A tryptophan in a long surface loop sits at the center of the site on this target, a DUF192 domain-containing protein from unclassified Spirochaetota. The binder is a 63-residue miniprotein. All structures here are predictions, and each outcome is computed from the modelled interface rather than measured.

Target sequence: MNFKCICTLLFLGLAFAPSISGNRFCLIQIINKNGTSAPLYAEVAETEEARRRGLMHRKEMPFNRGMLFVFEFEQRLNFWMKDTYLPLSIAFIDKDGVITEICDMRPLDTSVIRSKMPARYALEVSRGWFAKNNITQGSRIPFHGCVGK

Starting binder: MMYLNGYTPEEIADMKIEFYEELFPDEEERLAALDEKADEIDENPDSTDEEREVARLVRERIA

Predicted complex (target, then binder):
Amino acid sequence: MNFKCICTLLFLGLAFAPSISGNRFCLIQIINKNGTSAPLYAEVAETEEARRRGLMHRKEMPFNRGMLFVFEFEQRLNFWMKDTYLPLSIAFIDKDGVITEICDMRPLDTSVIRSKMPARYALEVSRGWFAKNNITQGSRIPFHGCVGK
Amino acid sequence: MMYLNGYTPEEIADMKIEFYEELFPDEEERLAALDEKADEIDENPDSTDEEREVARLVRERIA
Repeated sequence: MNFKCICTLLFLGLAFAPSISGNRFCLIQIINKNGTSAPLYAEVAETEEARRRGLMHRKEMPFNRGMLFVFEFEQRLNFWMKDTYLPLSIAFIDKDGVITEICDMRPLDTSVIRSKMPARYALEVSRGWFAKNNITQGSRIPFHGCVGK
Repeated sequence: MMYLNGYTPEEIADMKIEFYEELFPDEEERLAALDEKADEIDENPDSTDEEREVARLVRERIA
């Protein structure tokens, strides 16, 4: 693939906050169990390269930003915090858009964080974001075209 | 955060050791930190066979 793909991403960056990684952004709504919606601007990691990179080497991220990892099918997911300086939380999300578990993560920790259930998505946010927005296990993300079918 | 599925235990052990060389330039501190991490894995009853294999490989490589 060629320079045109990179140029397209830069063009989209002018319409939104810029992303030098080339990942697209999506506004997602997370609906807690009492029906209240919390918006998040999620950077979408949907290629193997983007998922391997994740949020490594990032020195800052606005509190209302996050990263949505997208997979082609449900599987047990494994992550670690190598080269990841941001204090983060991760939610594992099944194929139906339901959060099955939330974990807090320690910067630079090489312990493997493995999802207890198969997950089709993972959502990383700043530490404390889920709690502030009353997002727990059982919360839903309808996505509304942010991800493929 | 770094997605890990598809890496072998050997690759994960190598990546961990390389990262600790960056975190702990002093060899004595580095070896102690790697050994402590391996102990955490071995002592945790929820550790997977793959995690224990990584811990074993790390110890083997730093021996």

The binder's N-terminal loop runs along target residues Asn78 to Trp80, with its Met1 among the target's Phe79, Met81, Ile90, Met105 and Ile113. Its first helix covers the target's Trp80, Lys82, Leu108 and Thr110. Each design is compared with the parent, the best design up to that point.

Y3N, in the binder's N-terminal loop, is predicted to be neutral. Like tyrosine, asparagine touches the target's Arg51, Phe71 and Phe79. It gives up contact with target Arg52 but hydrogen bonds to the backbone of target Asn78, an exchange that may roughly balance. The parent is unchanged.

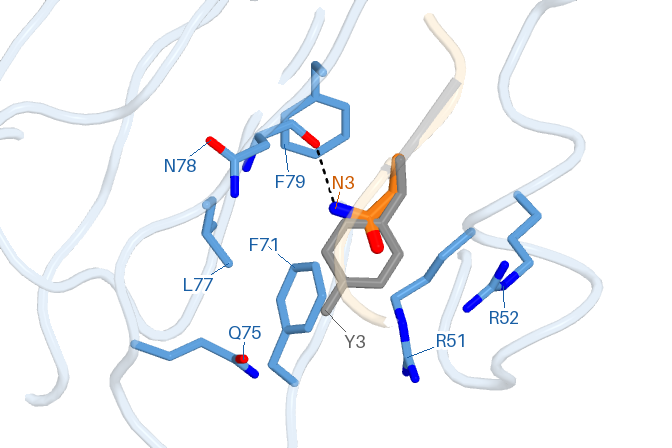
Y3N near target Arg51, Arg52, Phe71, Asn78 and Phe79, with the old side chain gray, the new one orange and target residues blue. Dashes in these pictures mark polar contacts in a single prediction; some don't hold up in repeat predictions, and the text doesn't count them.

With E51M, in the binder's third helix, computed binding stays level. Glutamate and methionine both rest against the target's Val112, so this contact seems indifferent to charge. Glutamate stays.

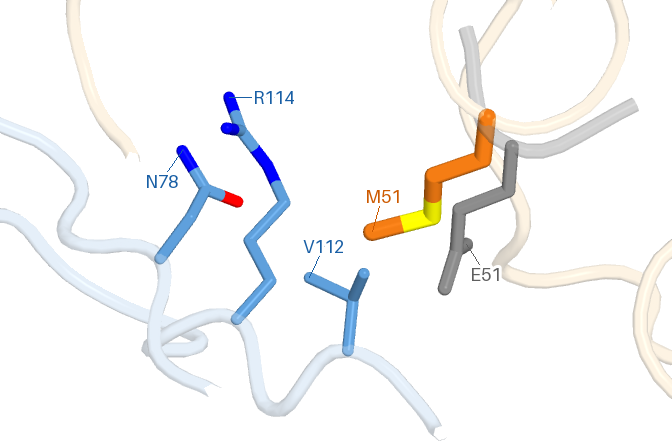
E51M beside target Asn78, Val112 and Arg114.

E22D, in the first helix, scores about the same as the parent. Binder Glu22 lies near the like-charged target Asp83, while the shorter aspartate has no persistent target contact. Any repulsion relieved is apparently small, and the substitution is dropped.

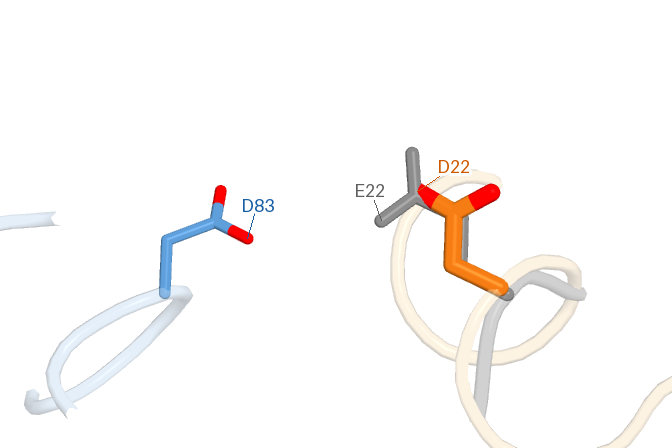
E22D and target Asp83.

Y7H, in the N-terminal loop, is predicted to be deleterious. Binder Tyr7 lies against the target's Arg52, and a tyrosine ring is a good partner for arginine's flat, charged end. The histidine design cannot be placed reliably on the target, so its contacts are unknown. Tyrosine is retained.

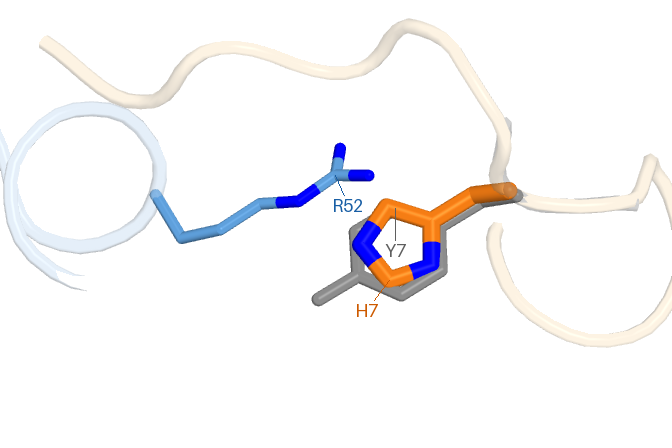
Y7H next to target Arg52.

M2R makes computed binding go up. Binder Met2 rests on the target's Met56 and Trp80. Arginine keeps the Met56 contact and the backbone pairing with Trp80, and adds hydrogen bonds to target Arg52 and Thr84 and a salt bridge to target Glu124. Its long, charged side chain probably reaches polar partners that methionine cannot use. This design becomes the parent.

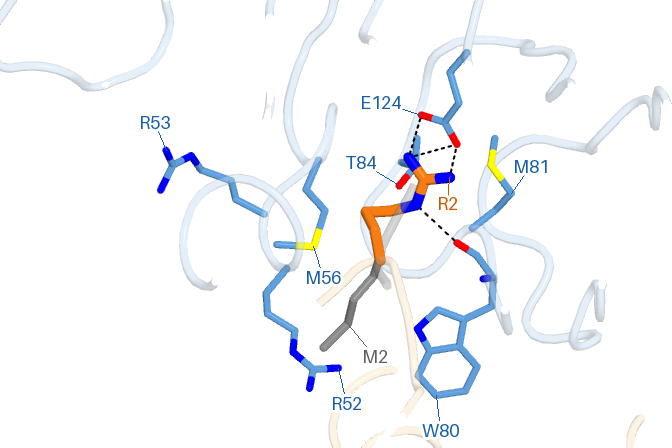
M2R among target Arg52, Met56, Trp80, Thr84 and Glu124.

Y7H, now on the Arg2 parent, scores far below it. Again no dependable pose emerges. The new bonds at binder position 2 apparently cannot make up for losing tyrosine beside target Arg52, and the substitution is discarded.

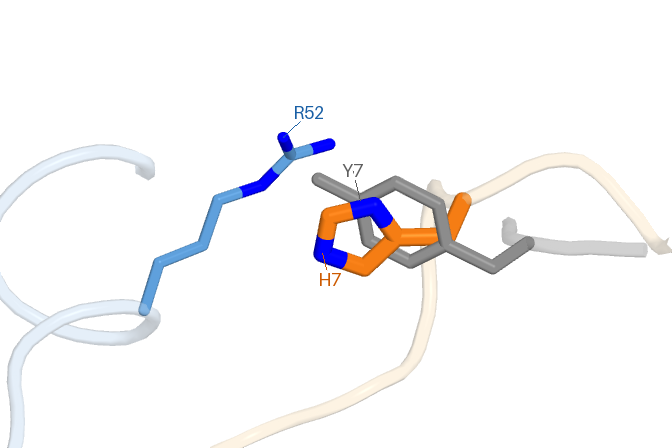
Y7H and target Arg52 in the Arg2 background.

K16Y and F19Y together, both in the first helix, give a much poorer predicted binder. Binder Tyr16 keeps lysine's contact with target Trp80 but loses target Thr110. Binder Tyr19 trades phenylalanine's contact with target Asp83 for one with Trp80, and hydrogen bonds to the target backbone at Leu108 and Asp109. Elsewhere, the salt bridge from binder Lys37 to target Asp109 disappears. The loss cannot be assigned to either substitution alone, and neither is kept.

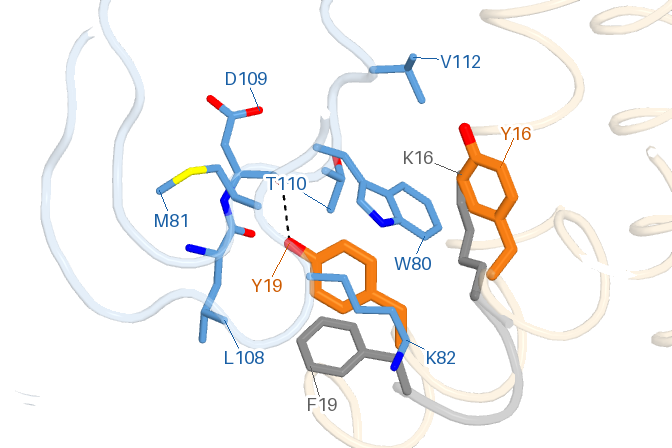
K16Y and F19Y against target Trp80, Lys82, Leu108, Asp109 and Thr110.

Pairing F19I with K37H, in the second helix, sends computed binding sharply down. In the parent, binder Phe19 covers the target's Lys82, Asp83, Leu108 and Thr110, while binder Lys37 bonds to target Asp109 and Ser111. The variant has no reliable pose. Losing the ring, the charge or both could be responsible, and the parent stands.

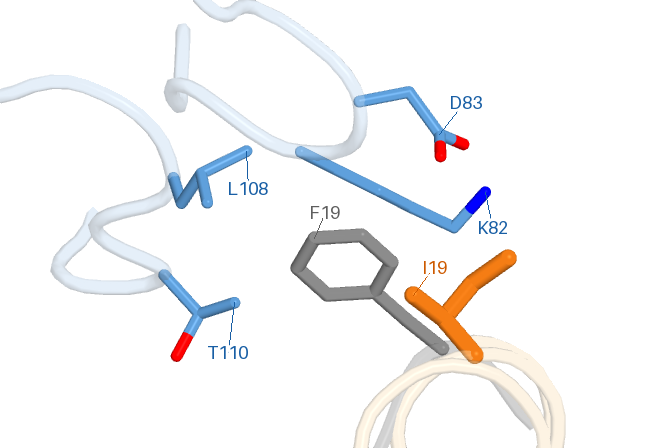
F19I, laid onto the parent's pose, with target Lys82, Asp83, Leu108 and Thr110.

K16R is predicted to be beneficial. Arginine preserves lysine's packing against the target's Trp80 and Thr110 and adds hydrogen bonds to Thr110, including its backbone. The guanidinium group offers more donors at the same charge, which plausibly accounts for the gain. The parent now carries M2R and K16R.

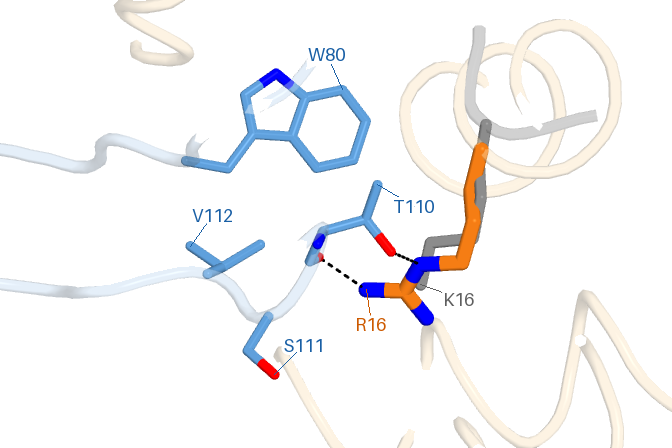
K16R near target Trp80, Thr110, Ser111 and Val112.

Y3N on this parent scores far below it. As before, asparagine lets go of target Arg52 and bonds to the backbone of target Asn78, while binder Asn5 loses a hydrogen bond to Asn78. These changes resemble those in the earlier, neutral design and do not explain the size of the drop. Tyrosine stays.

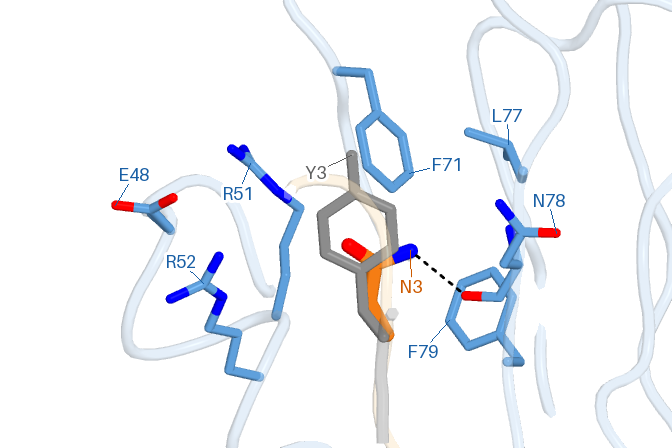
Y3N with target Arg51, Arg52, Phe71, Asn78 and Phe79 in the Arg2 and Arg16 background.

With V58I, in the third helix, computed binding goes down. Neither valine nor isoleucine makes lasting contact with the target, so any effect is presumably indirect. Binder Glu40 loses a salt bridge to target Arg106, and binder Tyr3 and Tyr20 gain hydrogen bonds, leaving no clear cause. The substitution is not adopted.

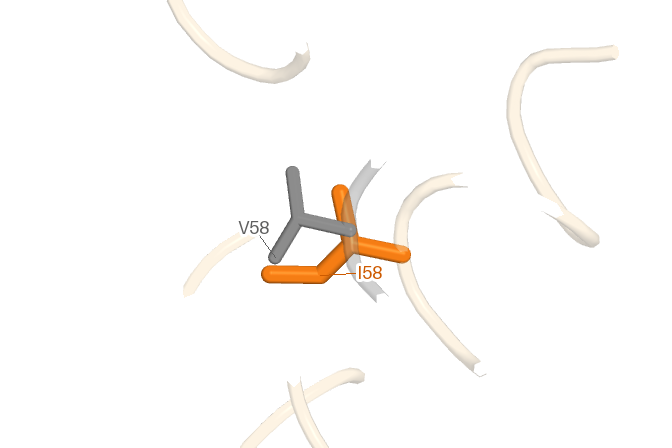
V58I, with no target residue close enough to be drawn.

F19M yields a poorer predicted binder. Methionine still reaches the target's Lys82, Leu108 and Thr110 but no longer Asp83, and a new salt bridge from binder Glu18 to target Lys82 does not compensate. A flat, rigid ring may fill this patch better than a flexible chain, and phenylalanine remains.

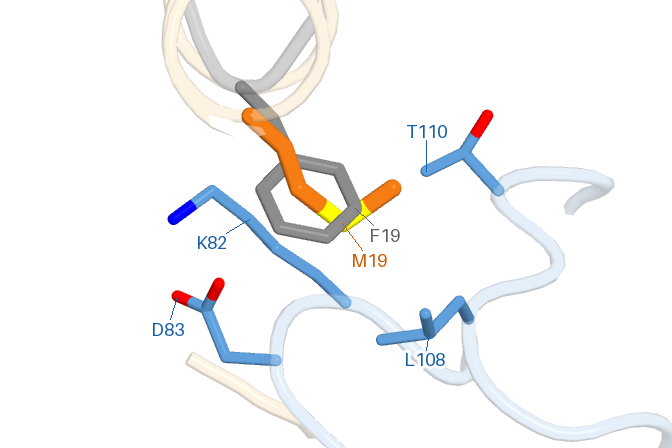
F19M beside target Lys82, Asp83, Leu108 and Thr110.

E22Q leaves computed binding essentially unchanged. Glutamine replaces the like-charge approach to target Asp83 with a hydrogen bond. Although that is chemically favorable, this result and E22D suggest that the position contributes little. The parent keeps glutamate.

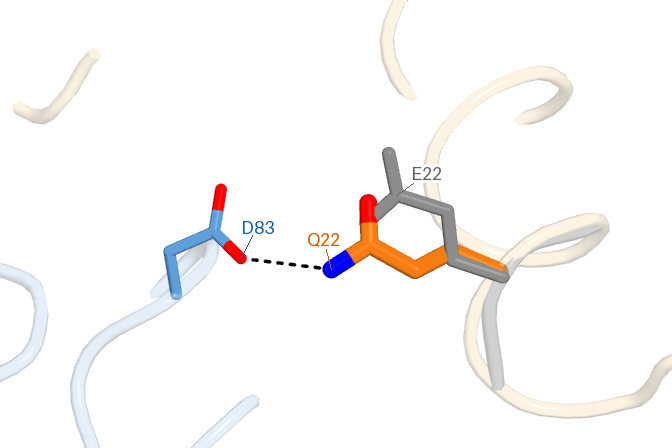
E22Q and target Asp83.

Y7S is predicted to be strongly deleterious. The small serine only grazes target Arg52, which tyrosine packs against. Taken with the histidine designs, this suggests that Arg52 needs the broad face of the larger ring. Tyrosine is again retained.

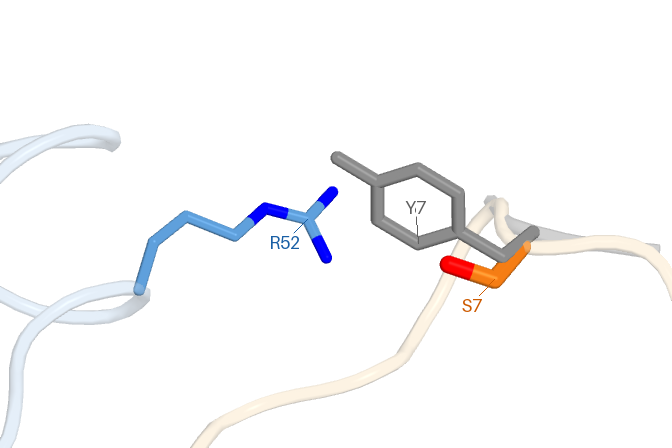
Y7S next to target Arg52.

The reversion R2M scores below the parent. Methionine returns to the target's Met56 and Trp80, giving up the hydrogen bonds to target Arg52 and Thr84 and the salt bridge to target Glu124. This mirrors M2R and supports a role for those polar contacts, so arginine stays.

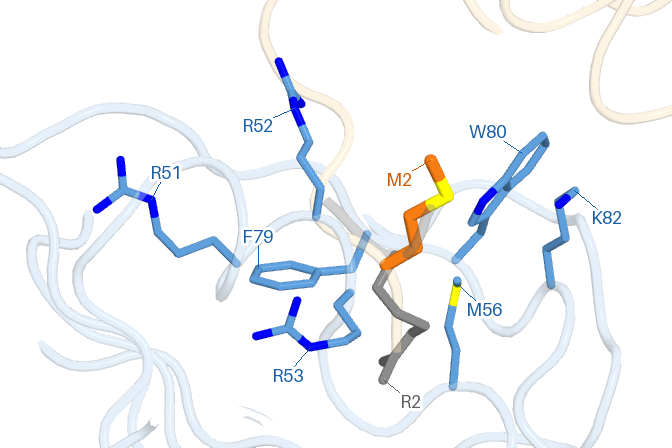
R2M among target Arg52, Arg53, Met56 and Trp80.

Y3N combined with V58I gives a better predicted binder. Binder Asn3 again exchanges target Arg52 for backbone bonds to target Arg51 and Asn78, and binder Ile58 remains away from the interface. Binder Met1 gains contacts with the target's Ile90, Ile113 and Glu124, although similar gains occur in poorer designs. Each substitution alone is deleterious on this same parent, and the contacts do not explain why the pair differs. Both are carried forward.

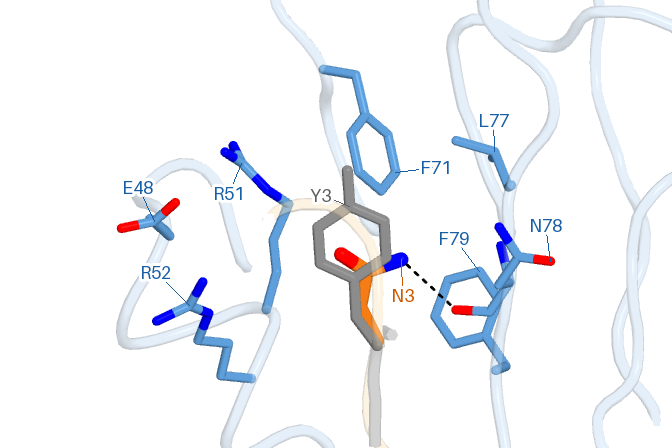
Y3N, in the design also carrying V58I, with target Arg51, Arg52, Phe71, Asn78 and Phe79.

With R2N and K37L together, computed binding goes down steeply. In this parent, binder Arg2 bonds to the backbone of target Arg52 and forms its salt bridge with target Asp83. Asparagine loses both, though it hydrogen bonds to target Trp80 and Lys82. Binder Lys37 only brushes target Thr110 and Ser111, and leucine makes no stable contact. Losing arginine is a plausible cause, given R2M, but the two effects are not separated. Neither substitution is kept.

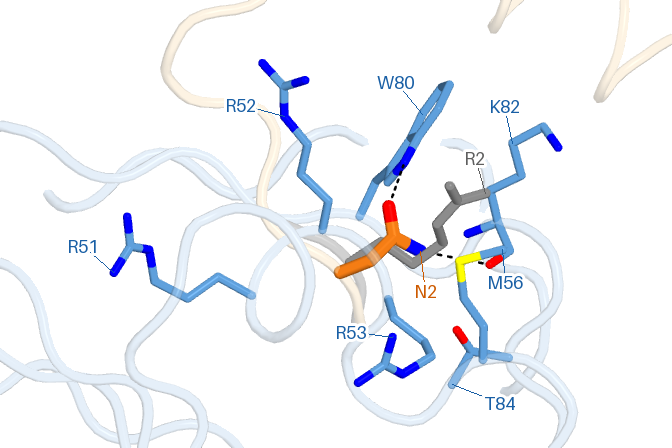
R2N near target Arg52, Met56, Trp80 and Lys82.

The best design overall carries M2R, Y3N, K16R and V58I. It scores far above the starting binder, and its interface is predicted with confidence.

Final binder: MRNLNGYTPEEIADMRIEFYEELFPDEEERLAALDEKADEIDENPDSTDEEREVARLIRERIA

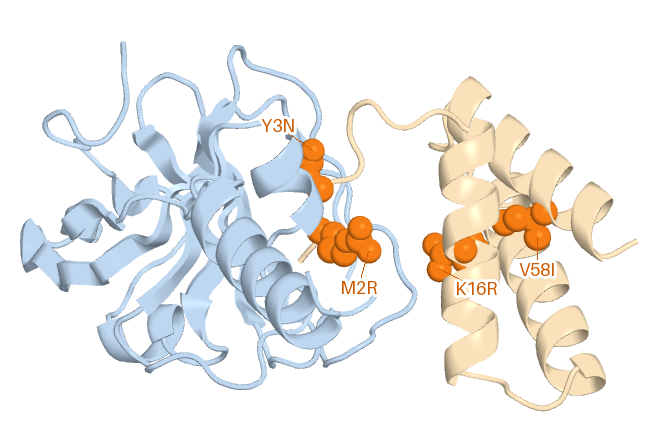
The final complex, with the target pale blue, the binder pale orange and side chains that differ from the start as orange spheres.

For this target, the predictions favor an N-terminal loop that pairs its backbone with target Asn78 and Trp80 through binder positions 4 and 2. Binder Met1 sits in the largely hydrophobic pocket, Leu4 packs on target Trp80 and Val112, and Asn5 bonds to target Gln75 and the nearby backbone, although none of these three is varied. Position 2 favors arginine, long enough to reach target Glu124 or Asp83. Position 7 favors tyrosine against target Arg52. On the first helix, the preferred residues are arginine at 16, bonding to target Thr110 beside Trp80, and phenylalanine at 19, over target Lys82 and Leu108.

The predictions argue against smaller side chains at binder position 7, methionine at 2 or 19, and the paired changes tried at 16 and 19, 19 and 37, and 2 and 37. Positions 22 and 51 tolerate the substitutions tested. Asparagine at 3 and isoleucine at 58 are favored only together, and should not be transferred singly.